Side-chain swaps in a nanobody against a Dyadobacter response regulator

The target was a response regulator transcription factor from an unclassified Dyadobacter, possibly a single domain of the protein.

Target sequence: MLTSRECEIIRLIALGLPTRVIADRMCISIETVKSHRKNIIRKIPDLTDSPKALLEFAIAFEKEREKSL

Starting nanobody, numbered sequentially along the chain: EVQLVESGGGLVEAGGSLRLSCVASGLTFKLYVMAWFRQVPGQEREFVSHIRAGDSKTYYADSVKGRFTISRDNAKNAMYLQMNELKPDDTAVYYCAARLAGPYEGFRPSDYSFWGQGTQVTVSS

A model of the two together, with the target as the first chain:
């Protein structure tokens, strides 16, 4: 189950923002952002641990979220 | 356009079995928590079962645990409900529901974004 913070991280990754900018926007440390990213990767089967895979996942996930608006 | 289409309902004798299907279109199925709810006229929709995205962990209402089995097939964009040892109290319209994976508990109708039209299940005594 994705937490509210993990969903927020996914949204910001989908915008193409680097880790430092994400940390600044969420008012948390870079290490905390990295921890959230690790947890997201662990929770989503078939998601490989690469920046490209995570970006593509985040973009697809946000497109699904928009279907409910 | 998101569509959820149920099938497999019908009339069955008490003690019998039915298998419900729900086929989804217009969404990335593997990212969704899928659920079954049921409704008797004049009552609110009641949680029956859900199956999580990702790990496919399952949850059941106490009234159906041990008798009903939820499953999913992501390749076919489909979810199923195997209903065994049916009782007259199981008579209801059964609805397929979907929500994107997230921090929701998934036990309330308000947790779900998309709904099917429902399929009638009638269990005669």

All structures and outcomes were computational predictions, untested by experiment.

The first variant changed phenylalanine 114 to leucine in the nanobody's CDR3 loop, where the ring had rested against target Lys67 and Ser68. When this swap was introduced into the baseline (the best design so far, initially the starting nanobody), predicted binding was greatly weakened. No reliable complex emerged, perhaps because leucine lacks a broad, flat face to lay against the lysine chain.

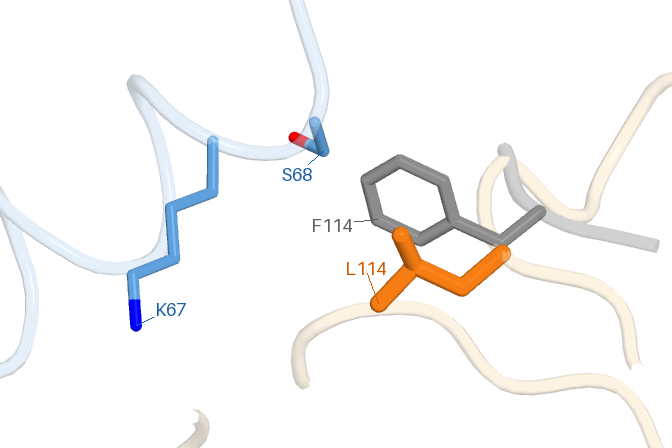
Phenylalanine 114 to leucine beside target Lys67 and Ser68, with the old side chain in gray, the new one in orange and target residues in blue. The close-ups each come from a single predicted structure, whose polar contacts are dashed; the text counts only contacts that most of the models share.

Also in CDR3, proline 103 to leucine replaced a residue that lay against target Thr3 and Ser4. Taken on its own, the swap appeared to strongly disfavor modelled binding. The nanobody found no dependable placement, possibly because the loop needed proline's compact, rigid ring.

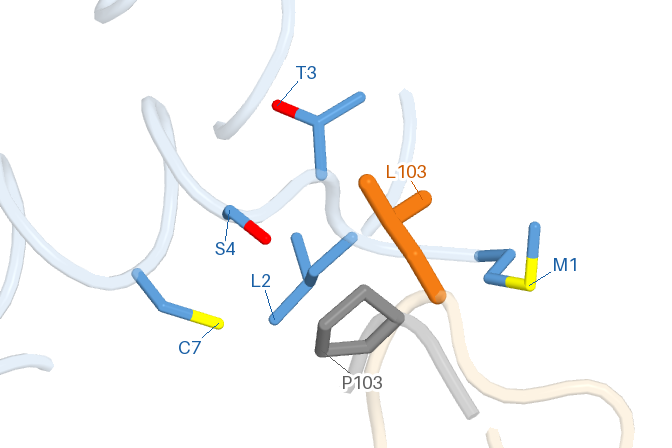
Proline 103 to leucine, laid onto the earlier pose, with target Met1, Leu2, Thr3, Ser4 and Cys7.

Phenylalanine 114 to tryptophan enlarged the ring that met target Lys67 and Ser68. The consequence was worse predicted binding. Trp114 kept Lys67 but lost Ser68. Set beside the leucine result, this suggested that an aromatic face helped and that phenylalanine was the better fit.

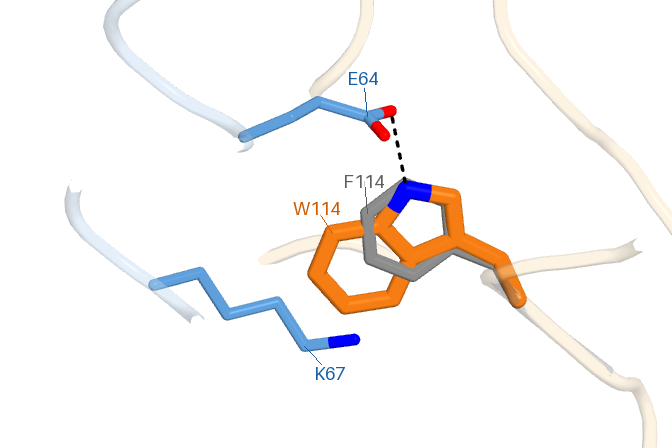
Phenylalanine 114 to tryptophan near target Glu64 and Lys67, with the old binder laid onto the new pose.

Leucine 100 to tyrosine altered a CDR3 residue nestled among Phe61, Glu64 and Arg65 on a target helix. This pushed computed binding sharply downward. The binding mode became uncertain, and the long, rigid ring may have been too large for the space.

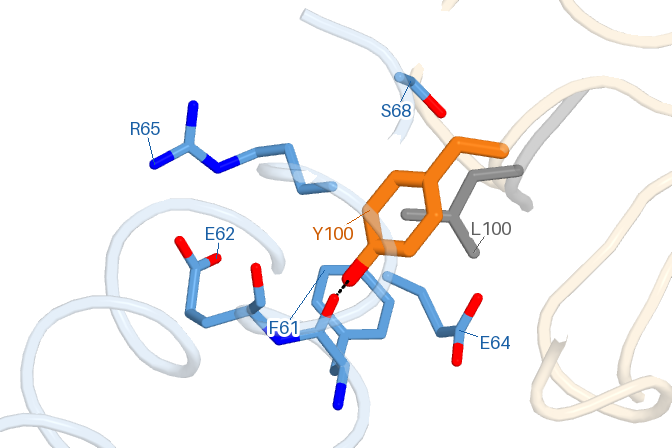
Leucine 100 to tyrosine, with target Phe61, Glu62, Glu64, Arg65 and Ser68.

In CDR1, leucine 31 to glutamine changed a side chain that leaned on target Phe61. With the swap in place, predicted binding was much weaker. No convincing complex formed, plausibly because a polar amide gives up water at a cost that a hydrophobic surface cannot repay.

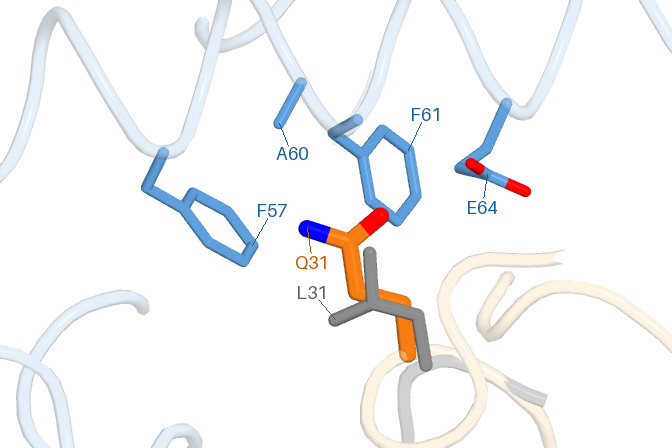
Leucine 31 to glutamine, with target Phe57, Ala60, Phe61 and Glu64.

Tyrosine 32 to serine shortened the neighboring CDR1 residue, which both packed against target Glu64 and hydrogen-bonded to it. By itself, the swap appeared highly unfavorable to computed binding. The nanobody could not be placed with confidence. Serine retains a hydroxyl, but probably had neither the reach for the bond nor the bulk for the packing.

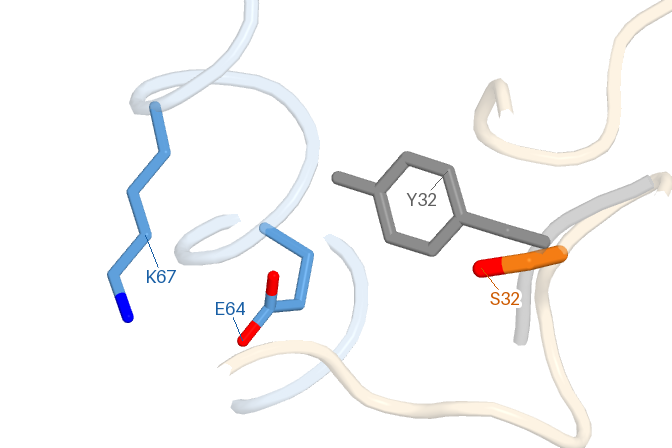
Tyrosine 32 to serine, with target Glu64 and Lys67.

Proline 103 to threonine put a small polar residue at the nanobody's contact with target Thr3 and Ser4. The predicted result was poorer binding. Thr103 made no lasting contact with the target. Since threonine is close to proline in size, the ring's shape or its restraint on the backbone probably mattered.

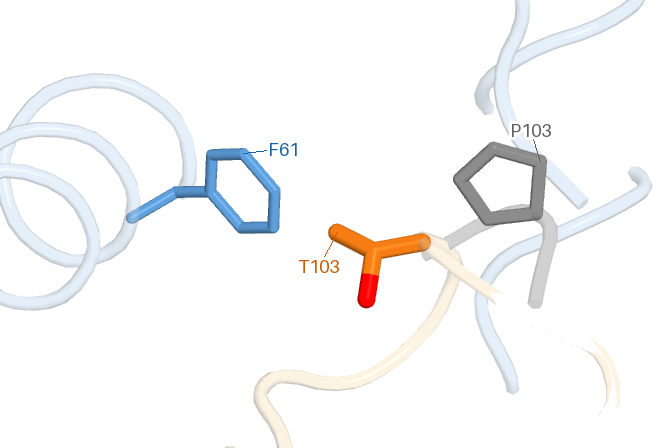
Proline 103 to threonine, with the old binder laid onto the new pose and target Phe61 drawn.

Proline 103 to phenylalanine brought an aromatic ring to the same contact with target Thr3 and Ser4. It drove expected binding far down, leaving no trustworthy pose. Both bulky replacements had fared worse than threonine, which suggested crowding on top of the loss of proline's rigidity.

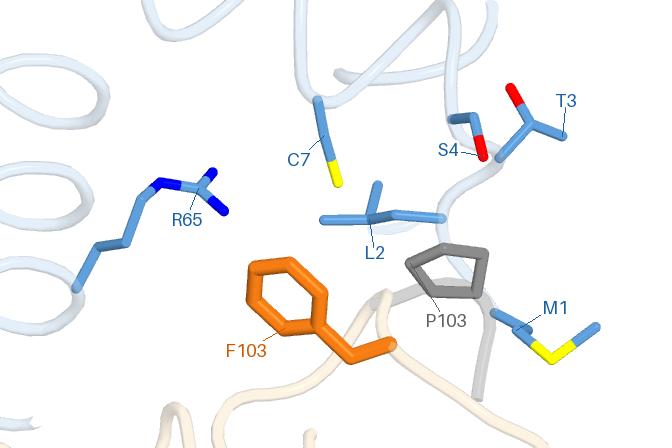
Proline 103 to phenylalanine, laid onto the earlier pose, with target Met1, Leu2, Thr3, Ser4, Cys7 and Arg65.

Arginine 99 to glutamate reversed the charge of a CDR3 residue that had no persistent contact with the target. When it was introduced, predicted binding improved, and this variant replaced the starting nanobody as the baseline. Glu99 had no stable contact either, so direct interactions did not explain the gain. A better charge match with target Arg65 and Lys67, or an effect on loop shape, was possible.

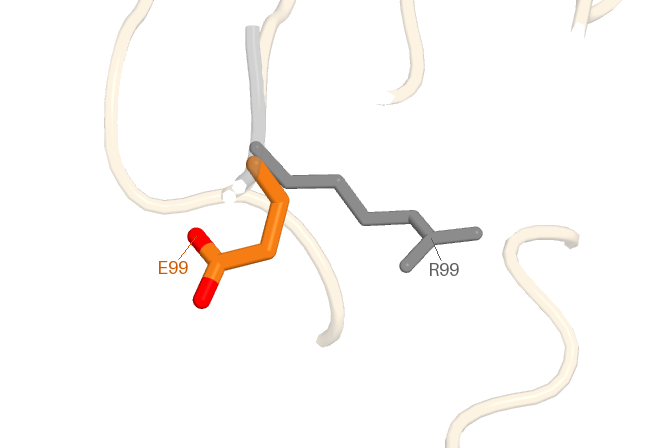
Arginine 99 to glutamate, with no target residue close enough to be drawn.

Threonine 28 to isoleucine changed a CDR1 residue that packed against target Glu64 and hydrogen-bonded to it through both backbone and side chain. Taken alone, the swap appeared to favor modelled binding, and it joined Glu99 in the baseline. Ile28 kept the backbone bond and the packing while giving up the side-chain bond. Covering the glutamate's carbon stem with a nonpolar group was apparently worth more than the hydroxyl.

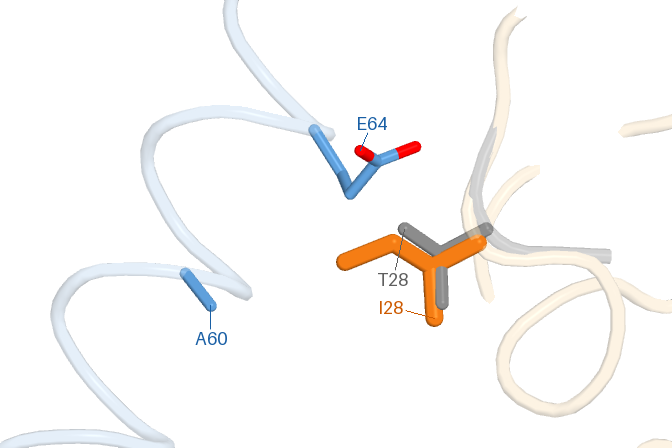
Threonine 28 to isoleucine, with target Ala60 and Glu64.

Isoleucine 28 to leucine moved the branch point of that side chain beside target Glu64. Predicted binding held about level, and the baseline kept isoleucine. Leu28 made the same backbone bond and packing, while nanobody Leu31 regained a contact with target Phe61 that had lapsed in the baseline. Nonpolar character seemed to matter more here than exact shape.

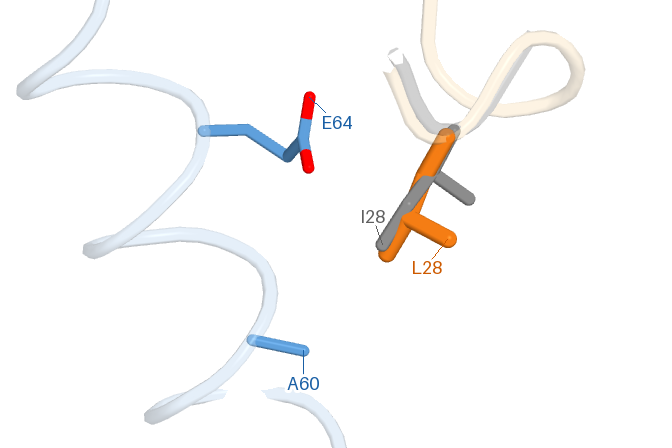
Isoleucine 28 to leucine, with target Ala60 and Glu64.

Leucine 100 to valine shortened the side chain set among target Phe61, Glu64 and Arg65. This moved computed binding downward. Val100 reached Phe61 and Arg65 but no longer Glu64. Elsewhere, nanobody Leu31 traded target Ile44 and Phe57 for Phe61, and nanobody Lys30 lost a hydrogen bond to the backbone of target Pro45. Target Ser68 gained a hydrogen bond from nanobody Glu99 and packing from Ser113. Valine probably underfilled the site and let the nanobody shift.

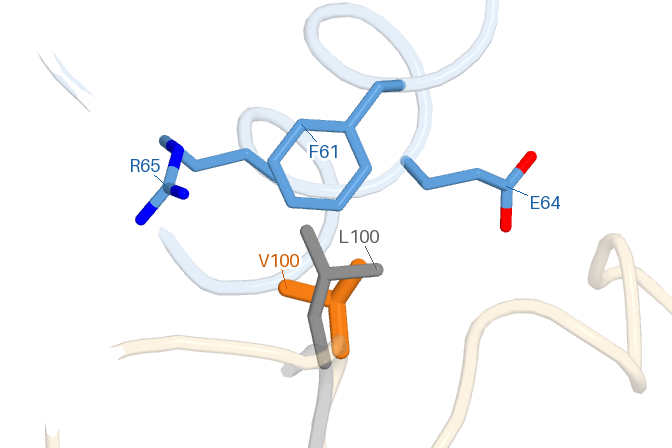
Leucine 100 to valine, with target Phe61, Glu64 and Arg65.

In CDR2, arginine 52 to leucine replaced a long, charged residue lying against target Met1. Once it entered the baseline sequence, predicted binding was weakened, so arginine was retained. Leu52 still touched Met1, and nanobody Tyr104 now did too. These contacts did not account for the decline.

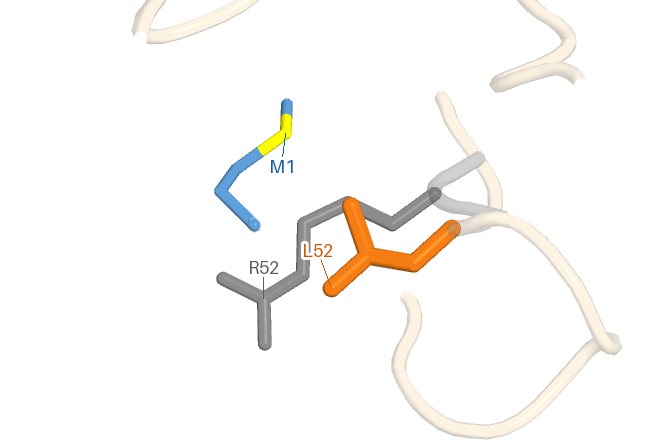
Arginine 52 to leucine, with target Met1.

Isoleucine 28 to asparagine placed an amide where the nanobody packed against target Glu64 and bonded to it through the backbone. On its own, the swap appeared to disfavor computed binding. Both interactions survived, but no side-chain bond was added, and nanobody Lys30 lost its bond to the target Pro45 backbone. Together with threonine, isoleucine and leucine, this pointed to a nonpolar preference at position 28.

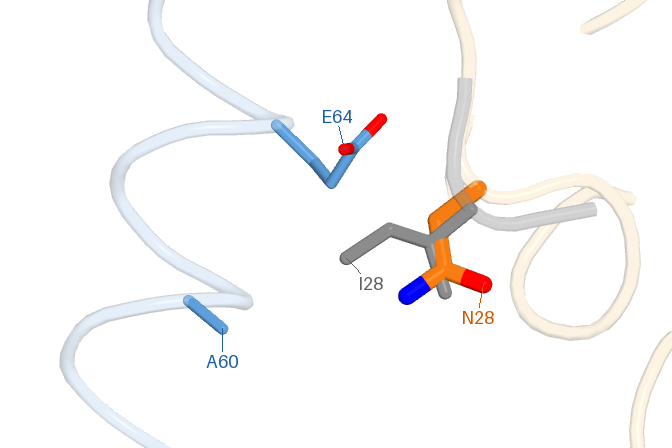
Isoleucine 28 to asparagine, with target Ala60 and Glu64.

Glycine 54 to leucine added a side chain to a CDR2 position that only grazed target Lys43 and Pro45. The outcome was better predicted binding, and the swap was carried forward with Glu99 and Ile28. Leu54 settled against Leu2 and Ile44, both in target loops, while nanobody Leu31 let go of Ile44. The gain probably came from covering hydrophobic surface that glycine could not reach.

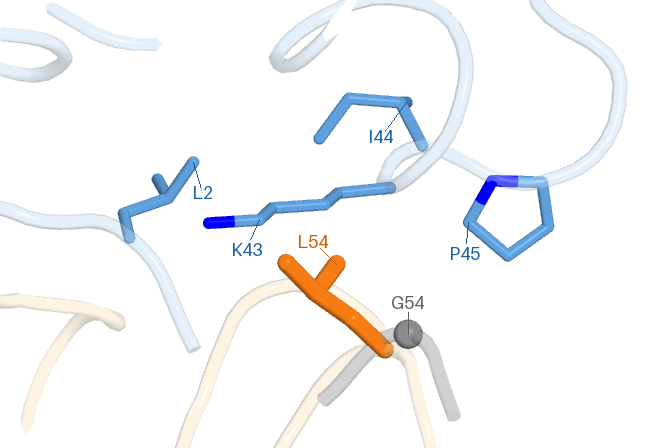
Glycine 54 to leucine, with target Leu2, Lys43, Ile44 and Pro45.

Tyrosine 32 to leucine exchanged the nanobody's ring and hydroxyl, which packed against and bonded to target Glu64, for an aliphatic group. This sent modelled binding steeply downward, and no well-defined complex remained. Neither a short hydroxyl nor nonpolar bulk had substituted for tyrosine, suggesting a need for its ring, its far-reaching hydroxyl, or both.

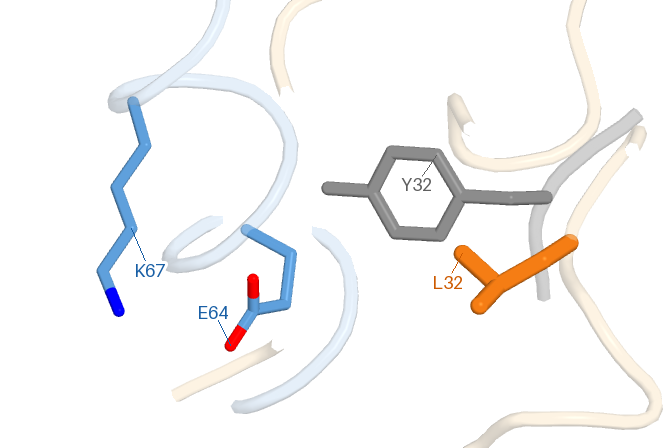
Tyrosine 32 to leucine, with target Glu64 and Lys67.

Leucine 27 to glutamate introduced a charge at a CDR1 position in only marginal contact with target Glu64 and Lys67. When the swap was made, predicted binding was severely weakened, and the pose became unreliable. So faint a contact hardly explained the loss. Leucine may have braced CDR1 from within, or the new carboxylate may have repelled Glu64.

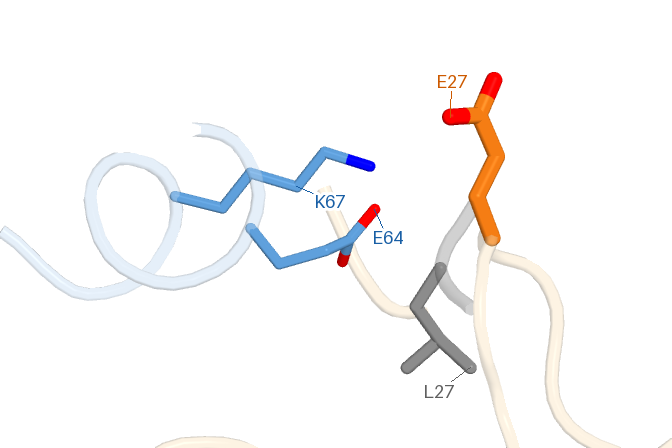
Leucine 27 to glutamate, with target Glu64 and Lys67.

Leucine 100 to glutamate put an acid where the nanobody met target Phe61, Glu64 and Arg65. In isolation, it appeared to count heavily against computed binding. No credible complex was obtained. Any attraction to Arg65 was probably outweighed by burying a charge beside Phe61 and Glu64. With tyrosine and valine, this suggested that the site selected for both size and hydrophobicity.

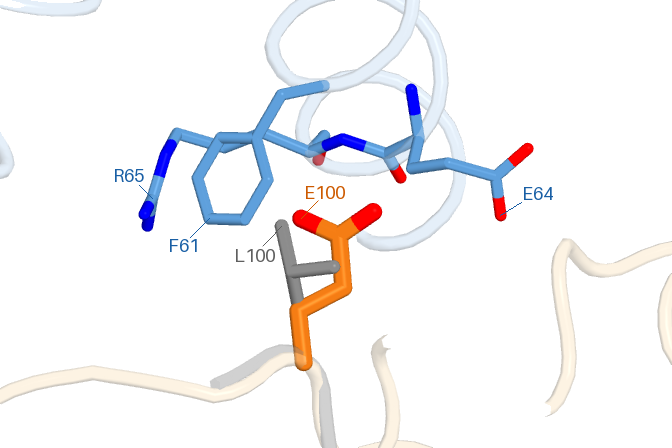
Leucine 100 to glutamate, laid onto the earlier pose, with target Phe61, Glu64 and Arg65.

Phenylalanine 114 to serine removed the nanobody's ring from beside target Lys67 and Ser68. Here predicted binding worsened greatly. Ser114 held no consistent contact with the target. Tryptophan had been the least damaging replacement, in keeping with a preference for an aromatic face.

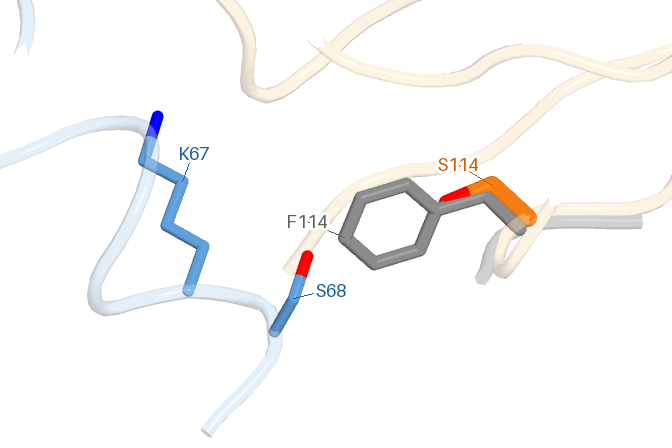
Phenylalanine 114 to serine, with target Lys67 and Ser68.

The best design overall combined arginine 99 to glutamate, threonine 28 to isoleucine and glycine 54 to leucine. It was predicted to bind far better than the starting nanobody, through a confidently modelled interface.

Final sequence: EVQLVESGGGLVEAGGSLRLSCVASGLIFKLYVMAWFRQVPGQEREFVSHIRALDSKTYYADSVKGRFTISRDNAKNAMYLQMNELKPDDTAVYYCAAELAGPYEGFRPSDYSFWGQGTQVTVSS

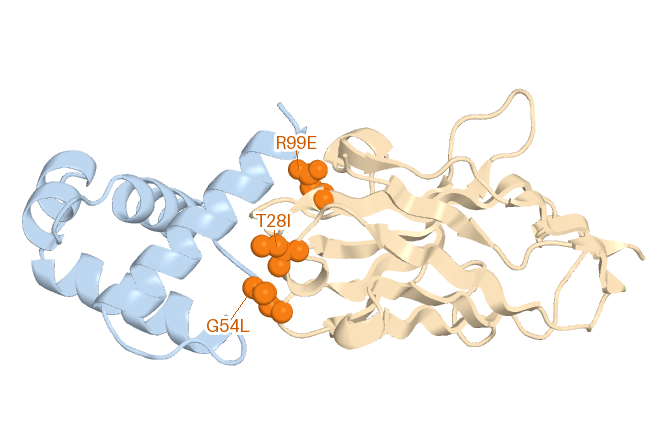
The final complex, with the target in pale blue, the nanobody in pale orange and side chains that differ from the start as orange spheres.

The predictions favored a binder centered on the target helix running from Phe57 to Ser68. Target Glu64 was the hub, met by the nanobody's Tyr32 ring and hydroxyl, a backbone hydrogen bond and nonpolar side chain at position 28 (isoleucine or leucine), and Leu100, which also fitted against Phe61 and Arg65. Along that helix, nanobody Leu31 covered Phe57, Phe114 lay against Lys67 and Ser68, and the Gly26 backbone bonded to Lys67. At the target's N-terminus, the preferred nanobody residues were Arg52 against Met1, Leu54 across Leu2 and Ile44, and compact Pro103 against Thr3 and Ser4. Glutamate was favored over arginine at nanobody position 99 despite making no steady contact.

The predictions argued against polar or charged replacements for the nanobody's Leu27, Ile28, Leu31 and Leu100, against shrinking or enlarging Leu100, against bulk at position 103, and against losing the aromatic rings at 32 and 114. Added hydrophobicity was favored where it plausibly covered nonpolar target surface, as at 28 and 54, but not in place of Arg52 or Pro103.